A surface that mixes hydrophobic side chains with arginines and glutamines poses a chemical problem: a binder must cover nonpolar groups without leaving nearby charges and amides cut off from both water and partners. The target here, a ProQ/FINO family protein from Halorhodospira, presents such a surface to a nanobody. All structures and changes in binding below are predictions, not measurements.

Target sequence: MTSNKQIRREQQREQIKAARQWLAERFPAVFDEGGIPLAIGAHQQAHDAAAADPEAPPHWAIQTAFRRWVNHPRYWEGLAAKRTRRNLDGSEAGEVTDEQAKRAVKQLKEHRRQQAAKRKQQGGQQQSSEKTHQATEKVGRTGRPVLTLKGKRRQRRQGDGTQ

Starting nanobody: QVKLEESGGGSVQTGGSLRLTCAASGRPLSYFNMGWFRQAPGKEREFVSGINSDGSSTGYADSVKGRFTISRDNAKNTVDLQMNSLKPEDTAIYYCAAADMLLYEWKEKSFEYWGQGTQVTVSS

Predicted complex (target, then binder):
């Protein structure tokens, strides 16, 4: 028998999934392909659209889905590549600065080190395979390999002092 | 629209610890990357520590690495700075600041909202 707490958690997960889908359906210019930097204030653009849509997901779910999208390695790859920032309608909205791109590169390196350390730690205690990368499918769709042009950060090297 | 209030400042001896808290009202901190900055007398305000909107990435100035820890609690709408092994050089007014989560840098100019500051004094 499923507990009330488990039911509430499942409902929240479903609402977040619906919000992610709503973002992609409503703003396909930036949420279909990963790695497109968003305009400053883009989260407000999403909430303004939700306020005008009676079938929009709850505010908290949209906020959560949006935050997860912009804190994902795929998004950081777009920052690292200095792609043009875009409003949610796809129109151009400024640039990623050199400083922002350098920070994203550092974050990607740290993320990869954390994932490698987790695999070593879990290698002694076998875990279910939840370490799926999203990149393969999206790379194939865009025809553009993300971060391969900067290949030297790609390698398994971690001695560059970013820790 | 966002109001930030720091607390937890005060005076301690060298080697002591303090925990600063930044509480926000108006808008959820989950929309923001958060930072702590400090300004010592006669000096420019400098970056101390930062944390992105979901807490998955942190940054520290070299002078505080290993001694200070930033954390956030989006449910309580707070950001904390745990300061250990304090030195007289850490004496400053400490400011909490918020930047749009889509600005991915720790530069003062990127931070839109600022608290009033809280004094930290470290005596010999």
């Amino acid at each position: 028998m499923t507990s009330n707490k488990q039911i509430r958690r499942e409902q929240q997960r479903e609402q977040i999934k619906a919000a992610r889908q709503w973002l992609a359906e409503r703003f396909p210019a930036v949420f279909d392909e990963g790695g497109i930097p968003l305009a400053i204030g883009a989260h407000q653009q999403a909430h303004d659209a939700a306020a005008a849509d009676p079938e929009a997901p709850p505010h908290w779910a949209i906020q959560t889905a949006f935050r997860r999208w912009v804190n994902h390695p795929r998004y950081w790859e777009g920052l690292a590549a200095k792609r043009t920032r875009r409003n949610l309608d796809g129109s151009e909205a400024g640039e990623v600065t050199d400083e922002q791109a350098k920070r994203a590169v550092k974050q990607l390196k740290e993320h990869r080190r954390q994932q490698a350390a987790k695999r070593k730690q879990q290698g002694g205690q076998q875990q279910s395979s939840e370490k799926t990368h999203q990149a393969t499918e999206k790379v194939g769709r865009t025809g553009r390999p993300v971060l391969t042009l900067k290949g030297k950060r790609r390698q398994r090297r971690q001695g560059d002092g970013t820790q | 629209q966002v109001k930030l209030e720091e607390s937890g400042g005060g005076s301690v001896q060298t080697g002591g610890s303090l925990r600063l808290t930044c509480a926000a009202s108006g808008r959820p901190l989950s929309y923001f990357n958060m930072g702590w900055f400090r300004q010592a007398p006669g000096k420019e305000r400098e970056f101390v520590s930062g944390i992105n909107s979901d807490g998955s990435s942190t940054g520290y100035a070299d002078s505080v690495k290993g001694r200070f820890t930033i954390s956030r609690d989006n449910a309580k709408n707070t950001v904390d700075l745990q300061m250990n092994s304090l030195k007289p050089e850490d004496t400053a007014i400490y400011y909490c600041a918020a930047a749009d989560m889509l600005l991915y840098e720790w530069k003062e100019k990127s931070f839109e909202y600022w608290g009033q500051g809280t004094q930290v004094t470290v005596s010999s």

Residues are numbered sequentially along each chain, not by an antibody scheme. Each mutant is built on and compared with the best design so far, called the reference, which at first is the starting nanobody.

Y104K replaces a CDR3 tyrosine that rests against target W76, L79 and Q107. The result is a predicted loss. No reliable bound structure emerges, but a charged lysine plausibly suits this largely hydrophobic patch poorly.

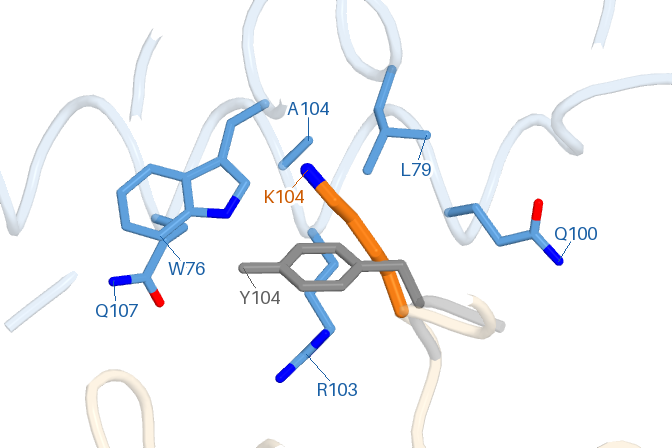
Y104K overlaid on the reference pose near target W76, L79 and Q107, with the old side chain gray, the new one orange and target residues blue. The close-ups each come from a single predicted structure, whose polar contacts are dashed; the discussion ignores those that don't recur across predictions.

K107N changes a CDR3 lysine lying against target E99. Predicted binding is essentially unchanged, and the reference stays. The asparagine only grazes E99, while binder Y31 gains packing on target H59. The lysine contact seems to contribute little, despite the opposite charges.

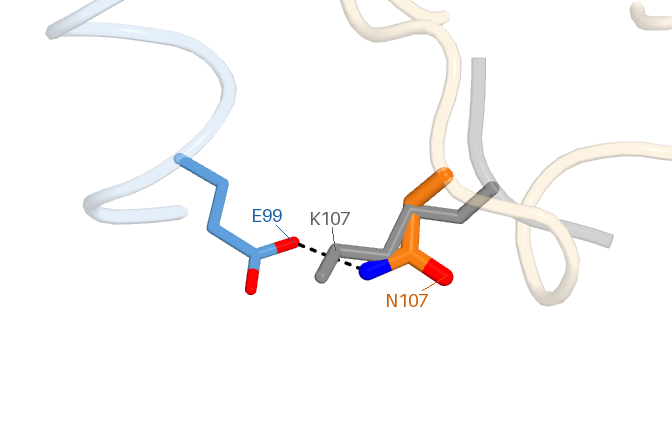
K107N beside target E99.

E105L alters the CDR3 glutamate that contacts target Q100. The calculation disfavors it and cannot place the binder with confidence. Leucine may be a poor match for the polar target residues here.

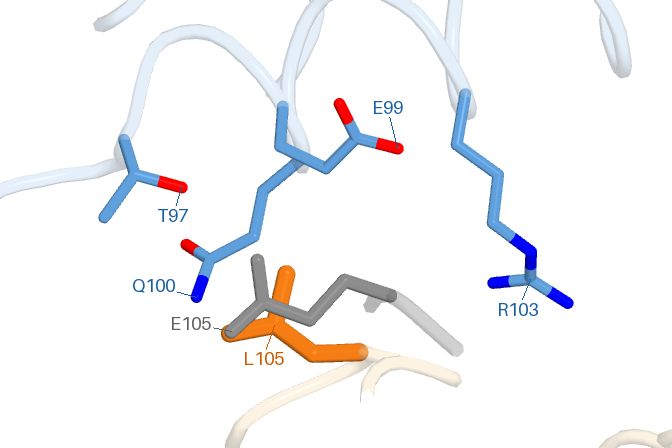
E105L overlaid on the reference pose near target E99, Q100 and R103.

S57L+W106Q+K107Y changes a CDR2 serine hydrogen-bonded to target Q107, along with CDR3 residues touching target R103 and E99, respectively. Together they give a predicted loss, with an uncertain binding mode. Removing tryptophan from against an arginine could be costly, but its effect is not isolated.

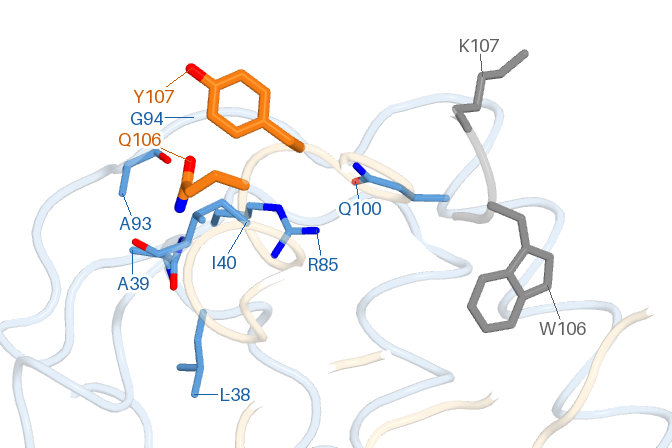
W106Q and K107Y on the reference pose, with target I40, R85 and Q100.

S30A+L102W+Y104K combines the earlier lysine mutation with changes to CDR1 S30, which touches target R67, and CDR3 L102. That leucine nestles among target L38, I40, A42, F66 and V70, and its backbone hydrogen-bonds to target R85. The mutant is disfavored by the calculation and yields no dependable structure. Since Y104K is unfavorable alone, this says little about the other two mutations.

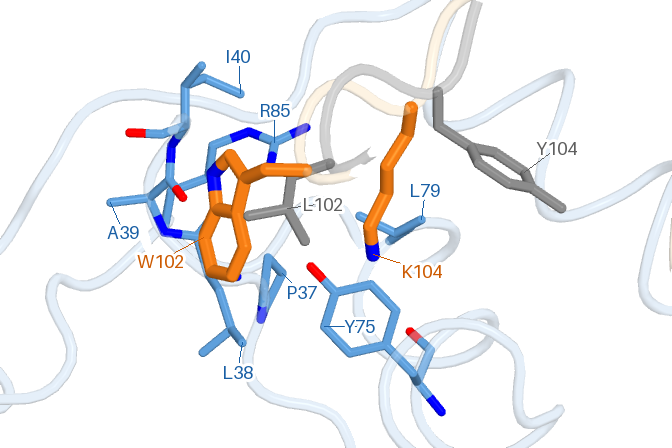
L102W and Y104K on the reference pose, with target L38, I40, L79 and R85.

S53L+S56A+L102F alters the same leucine and two CDR2 serines. Binder S53 touches target R67 and hydrogen-bonds to target N71, while binder S56 just brushes target N71 and W76. A predicted loss follows, with the contacts unresolved. Crowding or a missing hydrogen bond could be responsible.

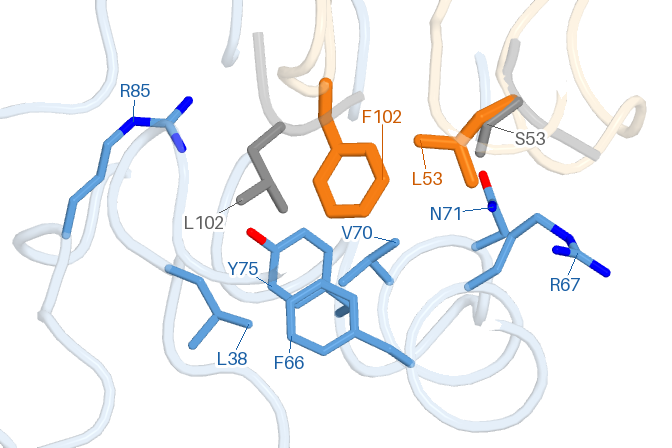
L102F and S53L on the reference pose, with target F66, R67, V70 and N71.

E105I puts a branched hydrocarbon in place of the glutamate against target Q100. This is a predicted loss, without a trustworthy pose. Leucine and isoleucine agree, suggesting that this position prefers a polar or charged side chain.

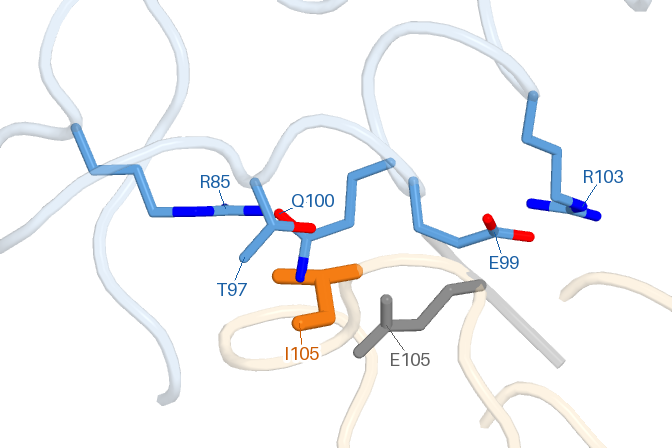
E105I on the reference pose, with target E99, Q100 and R103.

L102Y changes only the leucine in the hydrophobic cluster around target I40 and F66. The calculation disfavors it, leaving the binder's placement uncertain. A rigid ring with a polar hydroxyl probably fits this space less well than leucine.

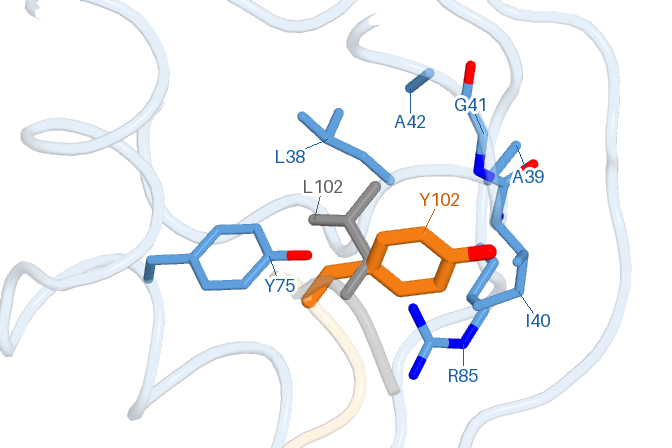
L102Y on the reference pose, with target L38, I40, A42 and R85.

S30E lengthens the CDR1 side chain that touches target R67 and gives it a negative charge. It brings a predicted gain and becomes the reference. The glutamate packs against target Q63 and R67, hydrogen-bonding to the first and forming a salt bridge with the second. Both reach and charge may help. The binder also shifts, so its S53 loses packing on R67 and its E105 approaches the like charge of target E99.

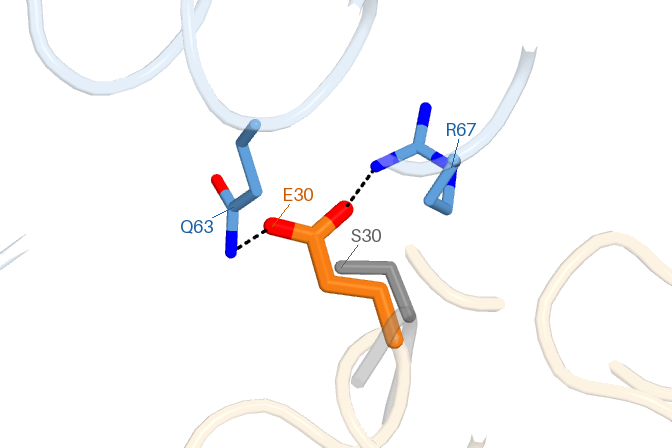
S30E with target Q63 and R67.

E30L+D54W+S57D replaces that glutamate, with its links to target Q63 and R67, and two CDR2 residues. In the current reference, binder D54 touches target N71, and binder S57 scarcely reaches target R103 and Q107. The predicted gain is large, and all three mutations are carried forward.

Binder L30 keeps the packing on Q63 and R67 and bonds to R67 through its backbone. Binder W54 spreads over target R67, V70 and N71, and binder D57 forms a salt bridge with R103. The pose shifts again, adding hydrogen bonds from binder S53 to target R67 and from the binder L103 backbone to target Q100, while binder Y31 and N52 lose earlier ones. Broader packing and charge pairing are likely contributors, though this mutant cannot separate them.

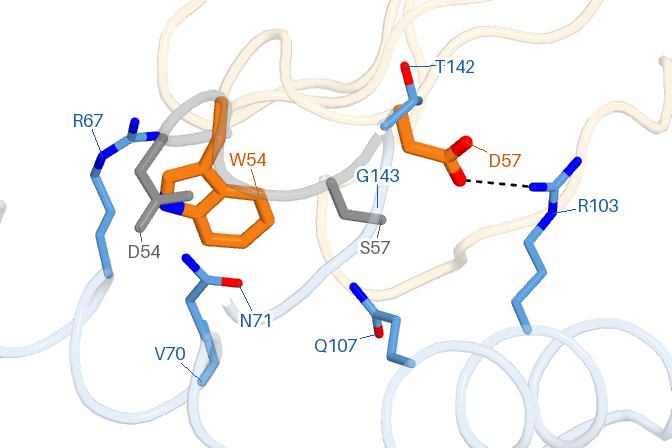
S57D and D54W with target R67, V70, N71 and R103.

Y31I+D100G+L102I involves CDR1 and CDR3. Binder Y31 contacts target H43, H47, Q63 and R67, with a hydrogen bond to H47. Binder D100 touches target I40 and bonds to the target G41 backbone, while binder L102 now meets target L38, V70 and R85. The calculation strongly disfavors the combination and finds no convincing pose. Lost hydrogen bonds, glycine's flexibility or isoleucine's different branching could each matter.

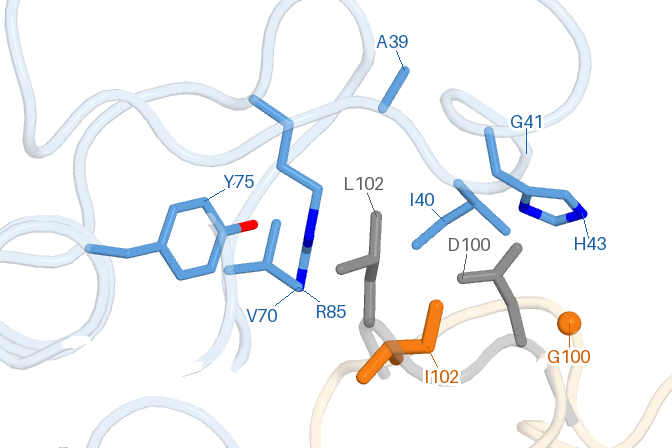
L102I and D100G on the reference pose, with target I40, G41, V70 and R85.

S53D swaps the serine hydrogen-bonded to target R67 for an acid. The predicted loss is large, and no reliable contacts can be read. A nearby arginine does not guarantee a useful salt bridge: aspartate may lack the room or orientation to replace the small hydroxyl.

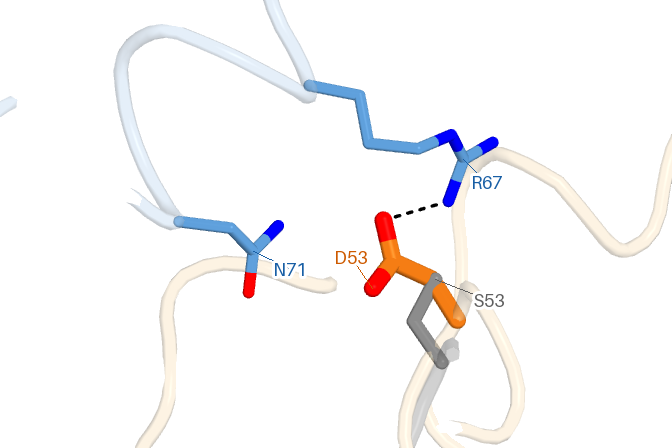
S53D with target R67 and N71.

Y31D removes the ring that lies against target H43, H47, Q63 and R67. It is disfavored by the calculation. The aspartate hydrogen-bonds to Q63 and forms a salt bridge with R67, and CDR3 gains some contacts. However, binder L30 loses its packing on Q63, and binder S53 and E105 lose their bonds to target R67 and Q100. The new ion pair may cost more in rearrangement than it returns.

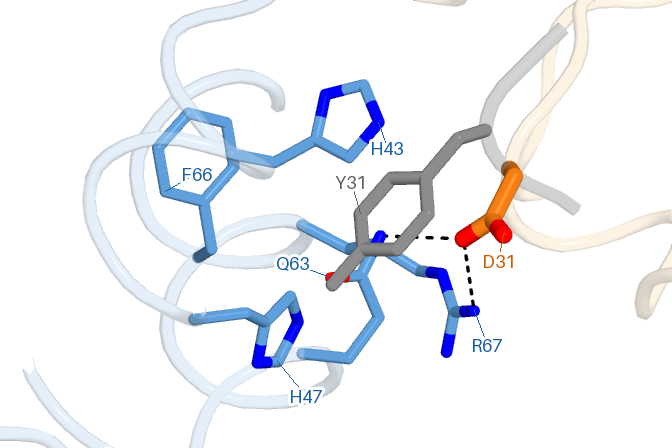
Y31D with target H43, H47, Q63 and R67.

L30Q puts an amide where leucine leans on target Q63 and R67. A large predicted loss results. Glutamine still touches both and adds a hydrogen bond to Q63, but binder S53 loses its bond to R67 and binder W54 leaves target V70. Since glutamate improved on serine earlier, polarity alone is an unlikely explanation. Leucine may better support the present arrangement of CDR2.

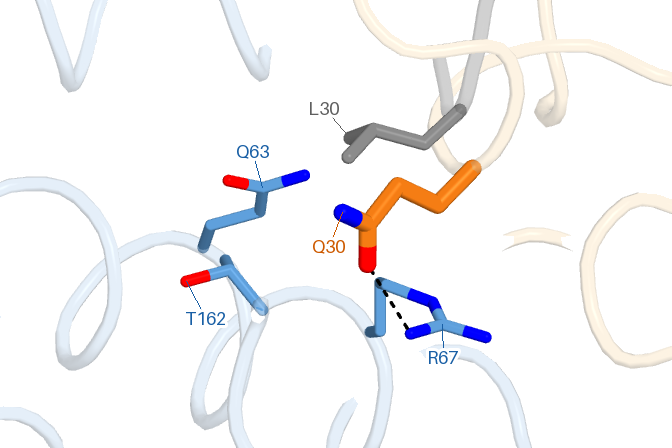
L30Q with target Q63 and R67.

Y31N exchanges the tyrosine spanning target H43, H47, Q63 and R67 for a small neutral amide. The calculation favors it, making this the new reference. Asparagine touches only H43. Binder M101 gains packing on H43 and binder Y104 on target Q100, while binder L102 leaves target L38 and binder L103 loses its backbone bond to Q100. These contacts do not clearly explain the gain, although asparagine, unlike aspartate, preserves the bond between binder S53 and R67.

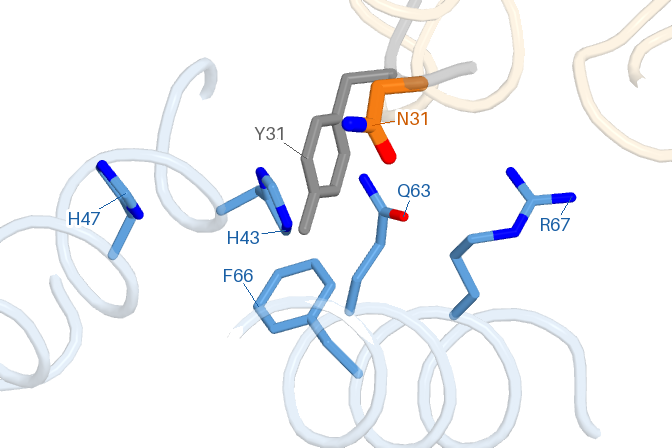
Y31N with target H43, H47, Q63 and R67.

Y104L replaces the tyrosine that now contacts target W76, L79, Q100 and Q107 and hydrogen-bonds to the target V70 backbone. The prediction is about level, so tyrosine stays. Leucine settles against target Q100 and R103, and binder L102 regains target L38. Read alongside Y104K, this suggests that uncharged bulk matters more than the ring itself.

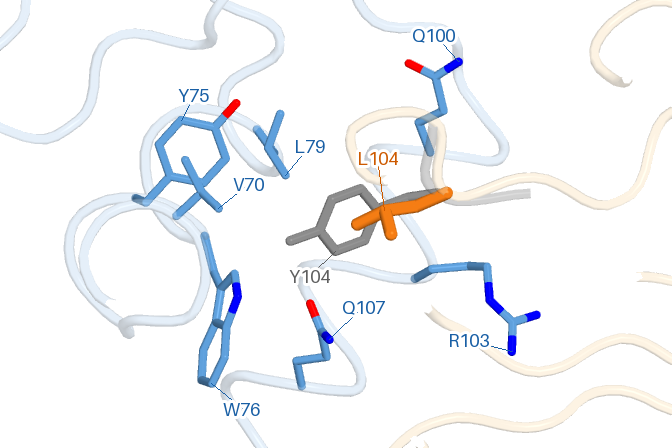
Y104L with target W76, L79, Q100 and R103.

W54D restores the original aspartate where tryptophan covers target R67, V70 and N71. The calculation strongly disfavors it. Aspartate retains only the N71 contact, and despite some new contacts elsewhere, binder L30 and S53 both lose their hydrogen bonds to R67. This reversal isolates the tryptophan's value: its broad ring probably supplies packing while holding the arginine where neighbors can bond to it.

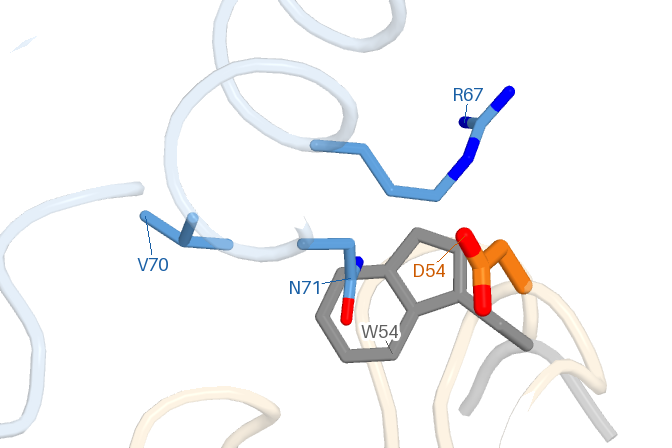
W54D with target R67, V70 and N71.

L30F+N31D+Y104K changes the leucine on target Q63 and R67, the asparagine on target H43, and the tyrosine on the patch around target W76 and L79. The outcome is a large predicted loss, with no credible bound geometry. Aspartate at binder position 31 and lysine at 104 were each disfavored earlier, so the phenylalanine cannot be judged separately.

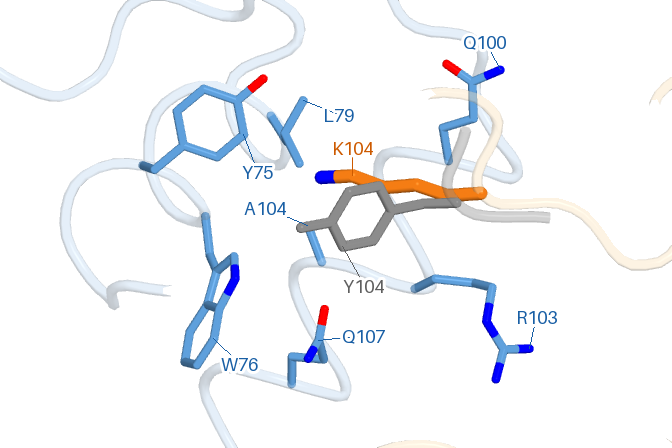
Y104K on the reference pose, with target W76, L79, Q100 and Q107.

The best design overall is S30L+Y31N+D54W+S57D relative to the start. It shows a large predicted gain over that nanobody and has a confidently modelled interface.

Final sequence: QVKLEESGGGSVQTGGSLRLTCAASGRPLLNFNMGWFRQAPGKEREFVSGINSWGSDTGYADSVKGRFTISRDNAKNTVDLQMNSLKPEDTAIYYCAAADMLLYEWKEKSFEYWGQGTQVTVSS

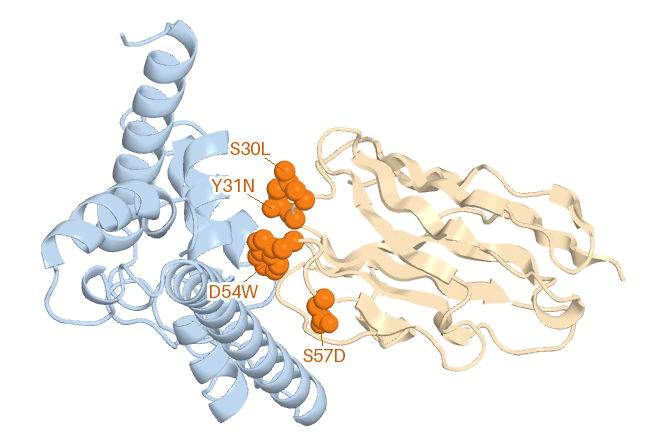
The whole final complex, with the target pale blue, the binder pale orange and the side chains that differ from the start as orange spheres.

Against this target, the predictions favor surrounding target R67 with packing and neutral hydrogen bonds: leucine at binder position 30, a small serine at 53 and a broad tryptophan at 54. At binder position 31 they favor asparagine, beside target H43. Binder D57 pairs with target R103, although its contribution is never tested alone. In CDR3, they favor keeping L102 against target F66 and V70, an uncharged tyrosine or leucine at 104, and the polar E105 beside target Q100, while binder position 107 tolerates asparagine.

The predictions disfavor aspartate at binder positions 31, 53 and 54, even with a target arginine close by. They also argue against glutamine at 30, tyrosine at 102, lysine at 104, and leucine or isoleucine at 105.